Antibody variants against a bacterial glutathione S-transferase

An arginine in a loop of the target, glutathione S-transferase from Pseudomonadota, meets the starting antibody Fv through salt bridges, backbone hydrogen bonds and packing against an aromatic ring. Around it lies a largely helical site rich in further arginines.

Target sequence: MITLYGIAASRTFRCLWMLEELSLEYRHEPIDYRDHAALDAPAYRQLNPNGRIPTLVDGELVLWESMAINLYLARRYGVDTGLWPDTVEDEGRAWQWSFWVMSEIEHSLLTVLMHQRLLPEEQRNPERAARHRGILRQPFAVLERALDERDWLAGTRFTVADLNVAAVLSWARPARLSLEDWPALDDWLDRCLDRPARKRAQRK

Starting antibody: VH: QITLKESGPTLVKPTQTLTLTCTVSGFLDNDDDYNWIRQPPGKALEWLGVIIGEEYTNYNAAFMSRLTITKDNSKNQVVLTMNNMDPVDTATYYCARDTYRITTDAFDYWGQGTLVTVSS VL: DIQMTQSPSSLSASVGDRVTITCKASQDIDNRFAWYQQKPGKAPKLLIYDASKRLTGVPDRFSGSGYGTDFTFTISSLQPEDIATYFCQQSRRNPYTFGQGTKLEIK

Modelled complex:
Amino acid sequence: MITLYGIAASRTFRCLWMLEELSLEYRHEPIDYRDHAALDAPAYRQLNPNGRIPTLVDGELVLWESMAINLYLARRYGVDTGLWPDTVEDEGRAWQWSFWVMSEIEHSLLTVLMHQRLLPEEQRNPERAARHRGILRQPFAVLERALDERDWLAGTRFTVADLNVAAVLSWARPARLSLEDWPALDDWLDRCLDRPARKRAQRK
Amino acid sequence: QITLKESGPTLVKPTQTLTLTCTVSGFLDNDDDYNWIRQPPGKALEWLGVIIGEEYTNYNAAFMSRLTITKDNSKNQVVLTMNNMDPVDTATYYCARDTYRITTDAFDYWGQGTLVTVSS
Amino acid sequence: DIQMTQSPSSLSASVGDRVTITCKASQDIDNRFAWYQQKPGKAPKLLIYDASKRLTGVPDRFSGSGYGTDFTFTISSLQPEDIATYFCQQSRRNPYTFGQGTKLEIK
């Protein structure tokens, strides 16, 4: 039995998307990241000592960190469906892109999203949003170069590498952050986000 | 093609609460914004507010105290609730989409509109 | 609130004429600006976004220009089906605001 904790309108979306791509049966426990009573409860802290979402339970295994959860799920359940890369080299690229997107993009992209769109207008910091848009230009160029000569990040088809990176990059859309300067990245992101499993995950 | 359709009461008494539902054909995409806009007879359009993603909202300050916009993804619906209706609120109410593919917040799809009359 | 002032309020022209409508914002709105067409009894239809970009499917005779506070909408050769009211809209600041409209009629 697989159980995933966390509401869909959060980083948990990334793992809901992976579960839907794998067509797995799972139990979804939609704990809100704002529900401090639930997240601080001893039973939950025993599953996730950080008191955050997402958390995966798969039999006796308990995992947190969205990228780790997705890499685990793809490796365990996605080999036959092609969601895990075919070669050790492309497996290495899946790990590379997953760590890289969290260290180089996630924080800055969230900052842009919050300060351009989601925060009440009086709480927004336009100068901070502009600085983080500037920071994002270099990692977007890295993705653009990687995607200029290939359709997918790790091998010849959509894998967990694409899912992990696209799940983070998806914040560019509600942020209204134009990707016109990076057309290969923009096209690749559309191809990832147009997948039926992504749409199902978003509706959870 | 995406279509939007407003439904709800056409006549409301002063002080009552108006609830209008916008039904989106196909997929209600959280990457697109859904807006409520009204047009009083013979007057300019007035933007009421928007729901961004699942639950983030921005409202026109003039209506903020009595306005709520919500989504129901299971039904592909965006719902407007407006409290304490007054005859000056008589207008045609539209839901409208603003898609991420047009980075300006401009509305590329509109519902046909529904006229709501507020009178005793 | 940002006031959007259109000129003229109404306009009568012949088929084939060049028609120009202006819209002035009370504050700088960059290019966060759009033009709409509304025919009687119908919802508005988006024509121009980002001040100058034509939405796919909008005829080439419709164009827009401007940046900052002064914006212009042009129909290069008026056609009979262009009878409508035309509105401008800003999206730079909450609340989004619309012009009062310019009613266009054929002589």

That loop arginine is target R176. Numbering runs sequentially along each chain and follows no antibody scheme. All structures here are predicted, and the changes in binding come from a computational model's assessment of them, with nothing measured. Each mutant is built on and compared with the parent, meaning the best design so far.

1. What follows from heavy-chain F27->D + Y100->W? In the parent, F27 rests against target K199 and R203, while Y100 lies against target R173 and R176 and hydrogen-bonds to D190. Prediction: The mutant is less likely to bind, by the model, and the parent stays. No reliable pose emerges. Losing either the phenyl ring or the tyrosine hydroxyl could be responsible.

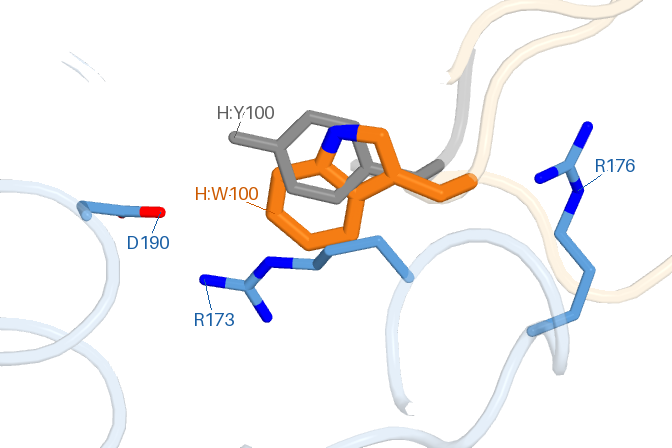
Heavy-chain Y100->W, with the old side chain in gray, the new one in orange, and target R173, R176 and D190 in blue. The close-ups each come from a single predicted structure, whose polar contacts are dashed; the discussion ignores those that don't recur across predictions.

2. Heavy-chain D98 shares CDR-H3 with Y100 and makes a backbone hydrogen bond to target R176. How does heavy-chain D98->F + Y100->S fare? Prediction: The modelled interface deteriorates sharply, and the antibody cannot be placed with confidence. Serine keeps a hydroxyl but lacks tyrosine's reach and flat face, while phenylalanine may crowd the base of the loop.

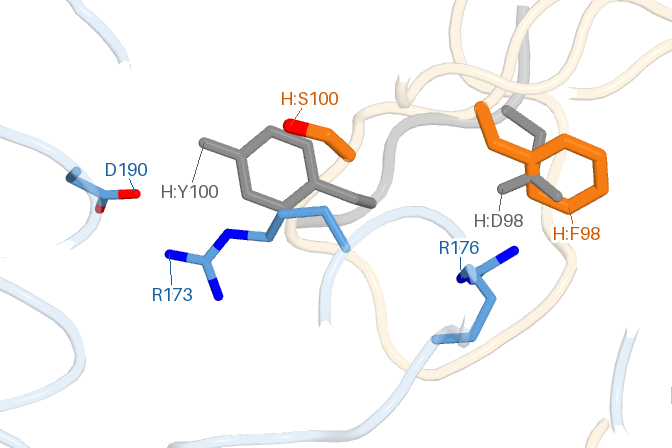
Heavy-chain D98->F + Y100->S beside target R173, R176 and D190.

3. Heavy-chain T103 only grazes target R176 and S178, as light-chain N94 does target E121. What comes of heavy-chain T103->K + light-chain N94->S? Prediction: This mutant is predicted to bind worse. Its contacts are uncertain, but lysine brings positive charge near target R176, so repulsion is plausible. The light-chain swap may also contribute.

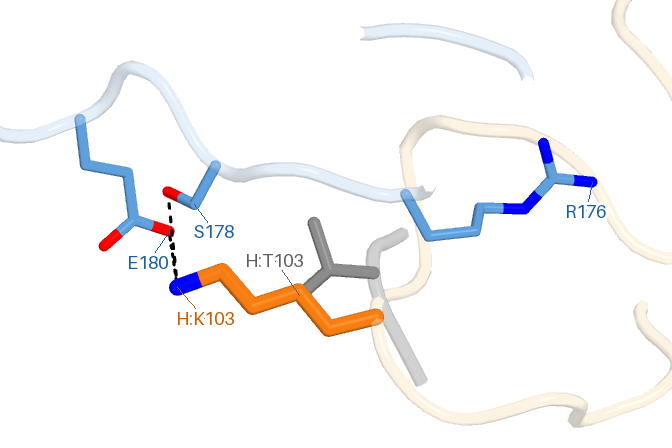
Heavy-chain T103->K with target R176, S178 and E180.

4. What happens with heavy-chain F27->G + Y100->I, which replaces the ring against target K199 and R203 and the ring against target R173 and R176? Prediction: Binding becomes far less likely, by the model, with no dependable pose. Aromatic faces suit the long side chains of arginine and lysine, and glycine and branched isoleucine are probably poor substitutes.

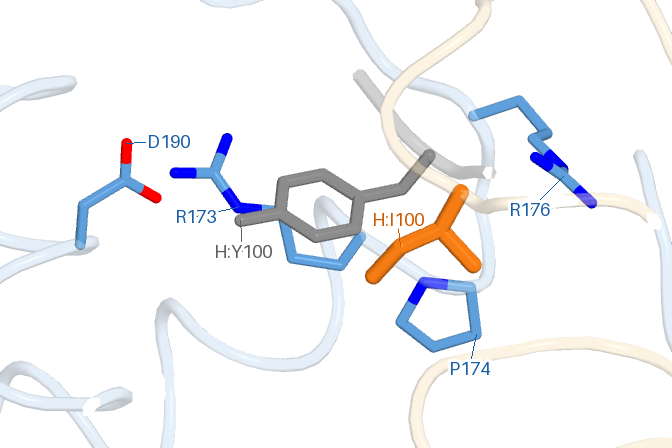
Heavy-chain Y100->I among target R173, P174, R176 and D190.

5. Heavy-chain D29 forms a salt bridge with target R198, and heavy-chain T103 brushes target R176 and S178. What does D29->L + T103->N do? Prediction: The mutant is predicted to bind much worse, and its placement is unresolved. Leucine cannot pair with arginine's charge, which is a likely cost, although the effect of the asparagine cannot be separated out.

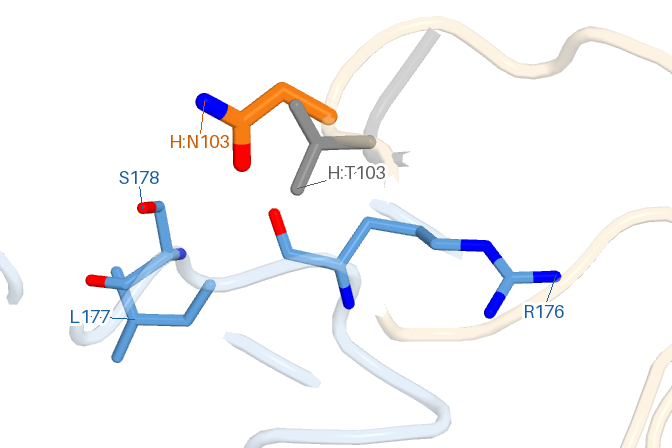
Heavy-chain T103->N near target R176, L177 and S178.

6. Heavy-chain D31 sits against target R173 and has a backbone hydrogen bond to R176, whereas light-chain R32 makes no lasting contact. How does heavy-chain D31->S + light-chain R32->W compare? Prediction: The modelled interface improves, and this mutant becomes the parent. Serine preserves the aspartate's contacts, and heavy-chain T103 now settles against target R176. The tryptophan finds no steady partner. These contacts do not reveal which swap helps.

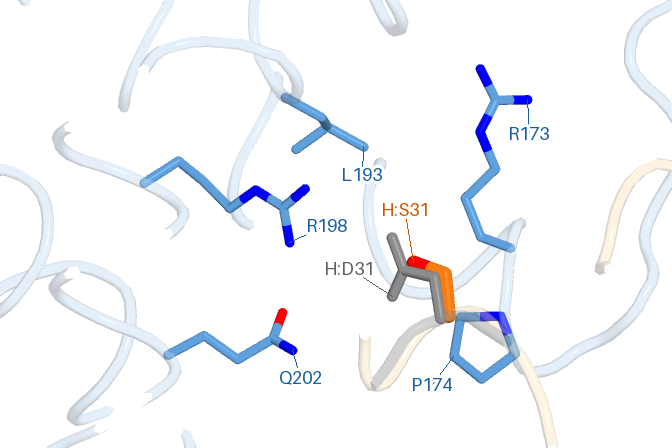
Heavy-chain D31->S with target R173, P174, L193, R198 and Q202.

7. In this parent, heavy-chain N30 touches target Q202, and heavy-chain T103 lies against target R176 and S178. What is the effect of N30->D + T103->K? Prediction: By the model, the mutant is much less likely to bind, and it has no trustworthy pose. This second setback involving lysine at heavy-chain 103 fits repulsion by nearby target arginines, though neither mutant tests that swap alone.

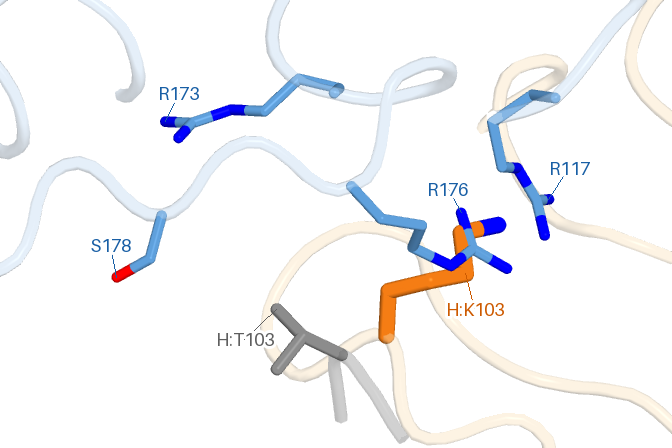
Heavy-chain T103->K laid onto the parent's pose, with target R117, R173, R176 and S178.

8. Heavy-chain G26, in CDR-H1, has no consistent contact with the target. What does G26->Y do by itself? Prediction: The modelled interface deteriorates greatly, leaving the binding geometry uncertain. No lost contact of the glycine explains this. The loop may need a backbone shape that glycine allows, or may lack room for a ring.

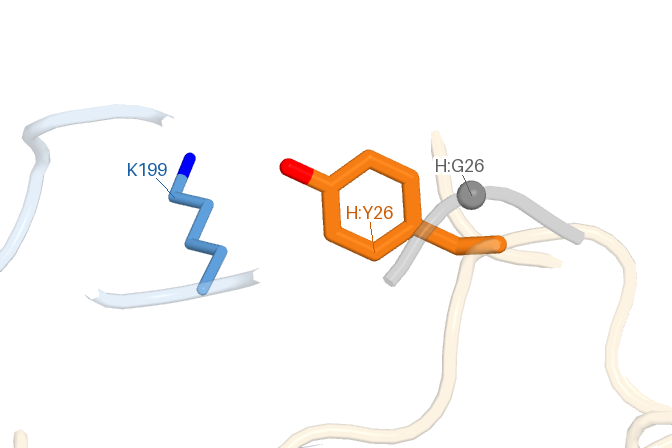
Heavy-chain G26->Y near target K199.

9. Heavy-chain F27 nestles against target K199, Q202 and R203, while light-chain N94 hardly reaches target E121. What about heavy-chain F27->Y + light-chain N94->I? Prediction: The mutant is predicted to bind far worse. Tyrosine hydrogen-bonds to target R198 and stays against K199 and R203, though no longer Q202, and isoleucine presses on target E121. The hydroxyl may displace the ring, or isoleucine may shield a charge from water, but the contacts alone do not account for so large a drop.

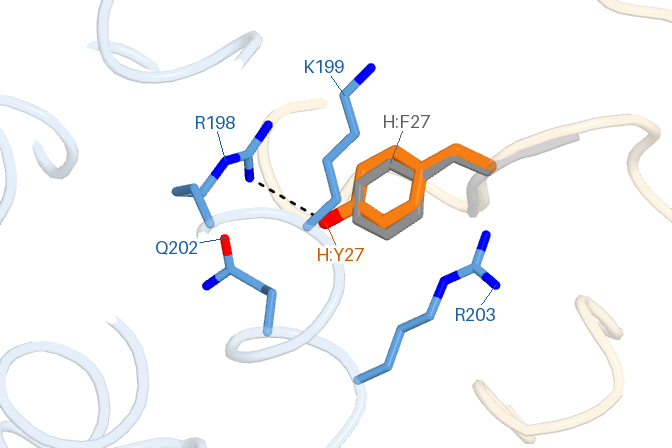
Heavy-chain F27->Y with target R198, K199, Q202 and R203.

10. Heavy-chain Y56, in CDR-H2, leans on target L118, and heavy-chain D98 has its backbone hydrogen bond to target R176. How does Y56->R + D98->E turn out? Prediction: The model makes this mutant far less likely to bind. Arginine still touches target L118 and hydrogen-bonds to its backbone, but glutamate scarcely meets R176. Heavy-chain S31 loses its hydrogen bond to target R176, heavy-chain Y100 its packing there, and heavy-chain I52 its packing with target L118. Such scattered losses suggest that one or both swaps shift the loops.

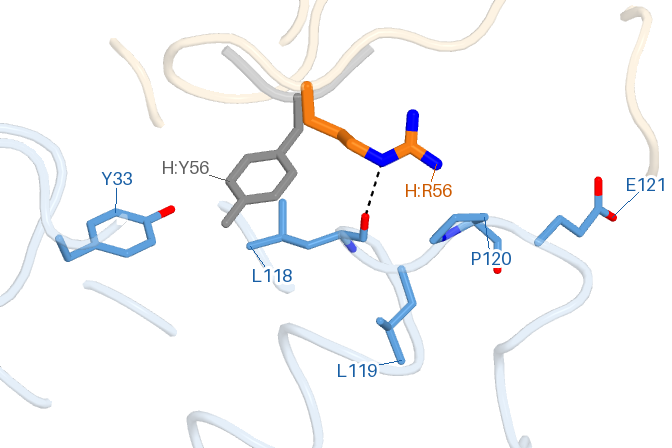
Heavy-chain Y56->R beside target Y33, L118, L119, P120 and E121.

11. Next to heavy-chain D98 and its backbone bond to target R176, heavy-chain T99 just skims the same arginine. What results from D98->S + T99->S? Prediction: The mutant is predicted to bind better, and both swaps pass into the parent. The serines retain the earlier contacts, and heavy-chain Y100 gains a hydrogen bond to target R173. Smaller side chains may let CDR-H3 settle more comfortably, which would fit the setbacks involving phenylalanine and glutamate at heavy-chain 98. Neither serine is tested alone.

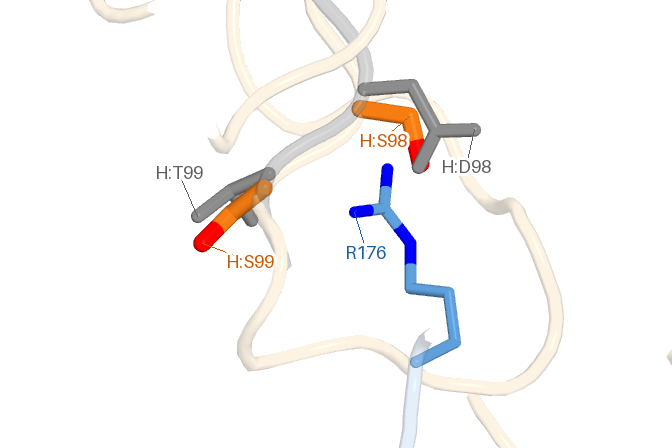
Heavy-chain D98->S + T99->S with target R176.

12. Heavy-chain Y100 now hydrogen-bonds to target R173 and D190 and lies against R173, while heavy-chain F27 still contacts target K199, Q202 and R203. Where does F27->D + Y100->Q lead? Prediction: A steep deterioration of the modelled interface follows, with no reliable pose. Both replacements could make polar contacts, but these probably cannot make up for aromatic packing.

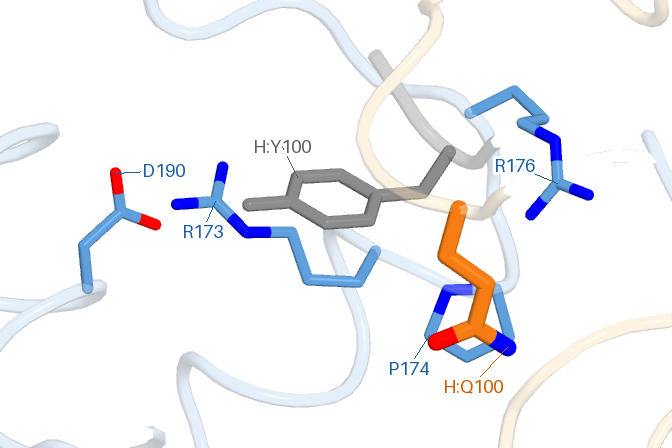
Heavy-chain Y100->Q among target R173, P174, R176 and D190.

13. Heavy-chain S31 touches target R173 and makes a backbone hydrogen bond to R176. What does S31->M change? Prediction: This mutant is more likely to bind, by the model, and becomes the parent. Methionine keeps those contacts and also reaches target L193. Heavy-chain N30 gains a backbone hydrogen bond to target Q202, while heavy-chain Y100 loses its hydrogen bond to target R173. The benefit probably comes from a flexible, nonpolar side chain meeting leucine.

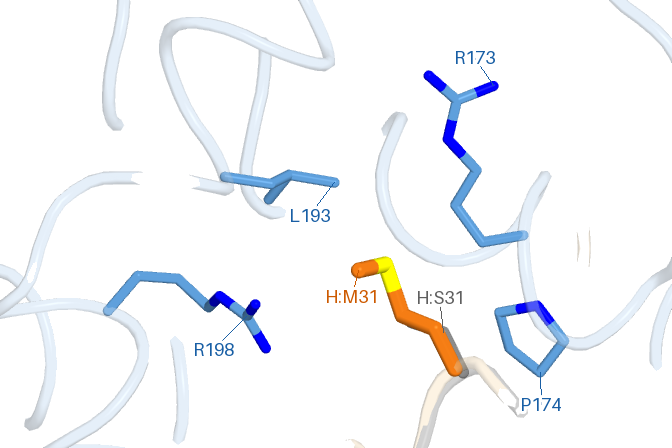
Heavy-chain S31->M with target R173, P174, L193 and R198.

14. Heavy-chain M31 spans target R173 and L193 and keeps the backbone bond to R176. How does M31->D fare? Prediction: The mutant is predicted to bind worse, so methionine stays. Aspartate forms salt bridges with target R173 and R198, and heavy-chain Y100 regains its hydrogen bond to R173. However, the contact with target L193 disappears, as do the backbone bonds of heavy-chain L28 and N30 to target Q202 and the packing of heavy-chain E54 with target A9. Nonpolar reach seems to be worth more here than charge pairing.

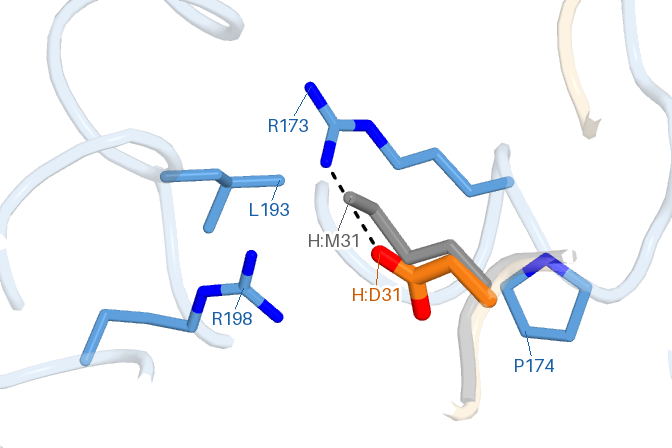
Heavy-chain M31->D with target R173, P174, L193 and R198.

The best design overall is mutant 13, which differs from the start by heavy-chain D31->M + D98->S + T99->S and light-chain R32->W. It is predicted to bind far better than the start, with a confidently modelled interface.

Final antibody: VH: QITLKESGPTLVKPTQTLTLTCTVSGFLDNMDDYNWIRQPPGKALEWLGVIIGEEYTNYNAAFMSRLTITKDNSKNQVVLTMNNMDPVDTATYYCARSSYRITTDAFDYWGQGTLVTVSS VL: DIQMTQSPSSLSASVGDRVTITCKASQDIDNWFAWYQQKPGKAPKLLIYDASKRLTGVPDRFSGSGYGTDFTFTISSLQPEDIATYFCQQSRRNPYTFGQGTKLEIK

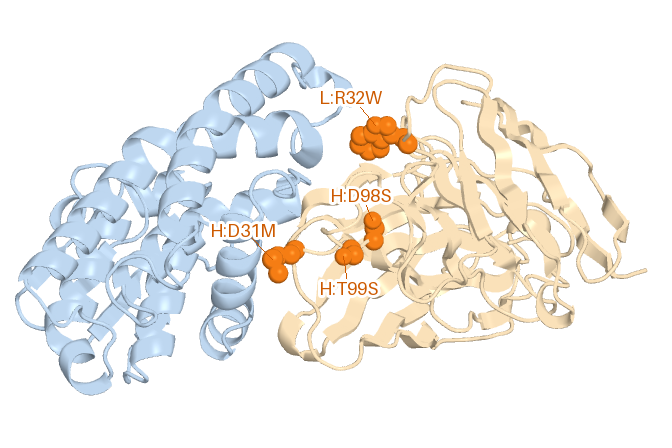
The whole final complex, with the target in pale blue, the antibody in pale orange and side chains that differ from the start as orange spheres.

The predictions favor an interface carried by the heavy chain, to which all the binder positions below belong. Acidic side chains meet target arginines: D29 pairs with target R198, D33 with target R117 and R176, E55 with target R34, and D105 with target R117. R101 pairs with target D186 and D190, despite lying near target R173. The favored rings are F27 against target K199, Q202 and R203, Y56 against target L118, and Y100 against target R173, with a hydrogen bond to D190. Position 31 does best with methionine, which reaches target L193, and positions 98 and 99 do well together as small serines that preserve the backbone bond to target R176.

The model disfavors tyrosine in place of G26 and aspartate in place of M31. Combined swaps also argue, less directly, against replacing the rings, making position 29 nonpolar, enlarging position 98 or putting lysine at 103. Even on this arginine-rich site, an added salt bridge or hydrogen bond does not guarantee better predicted binding.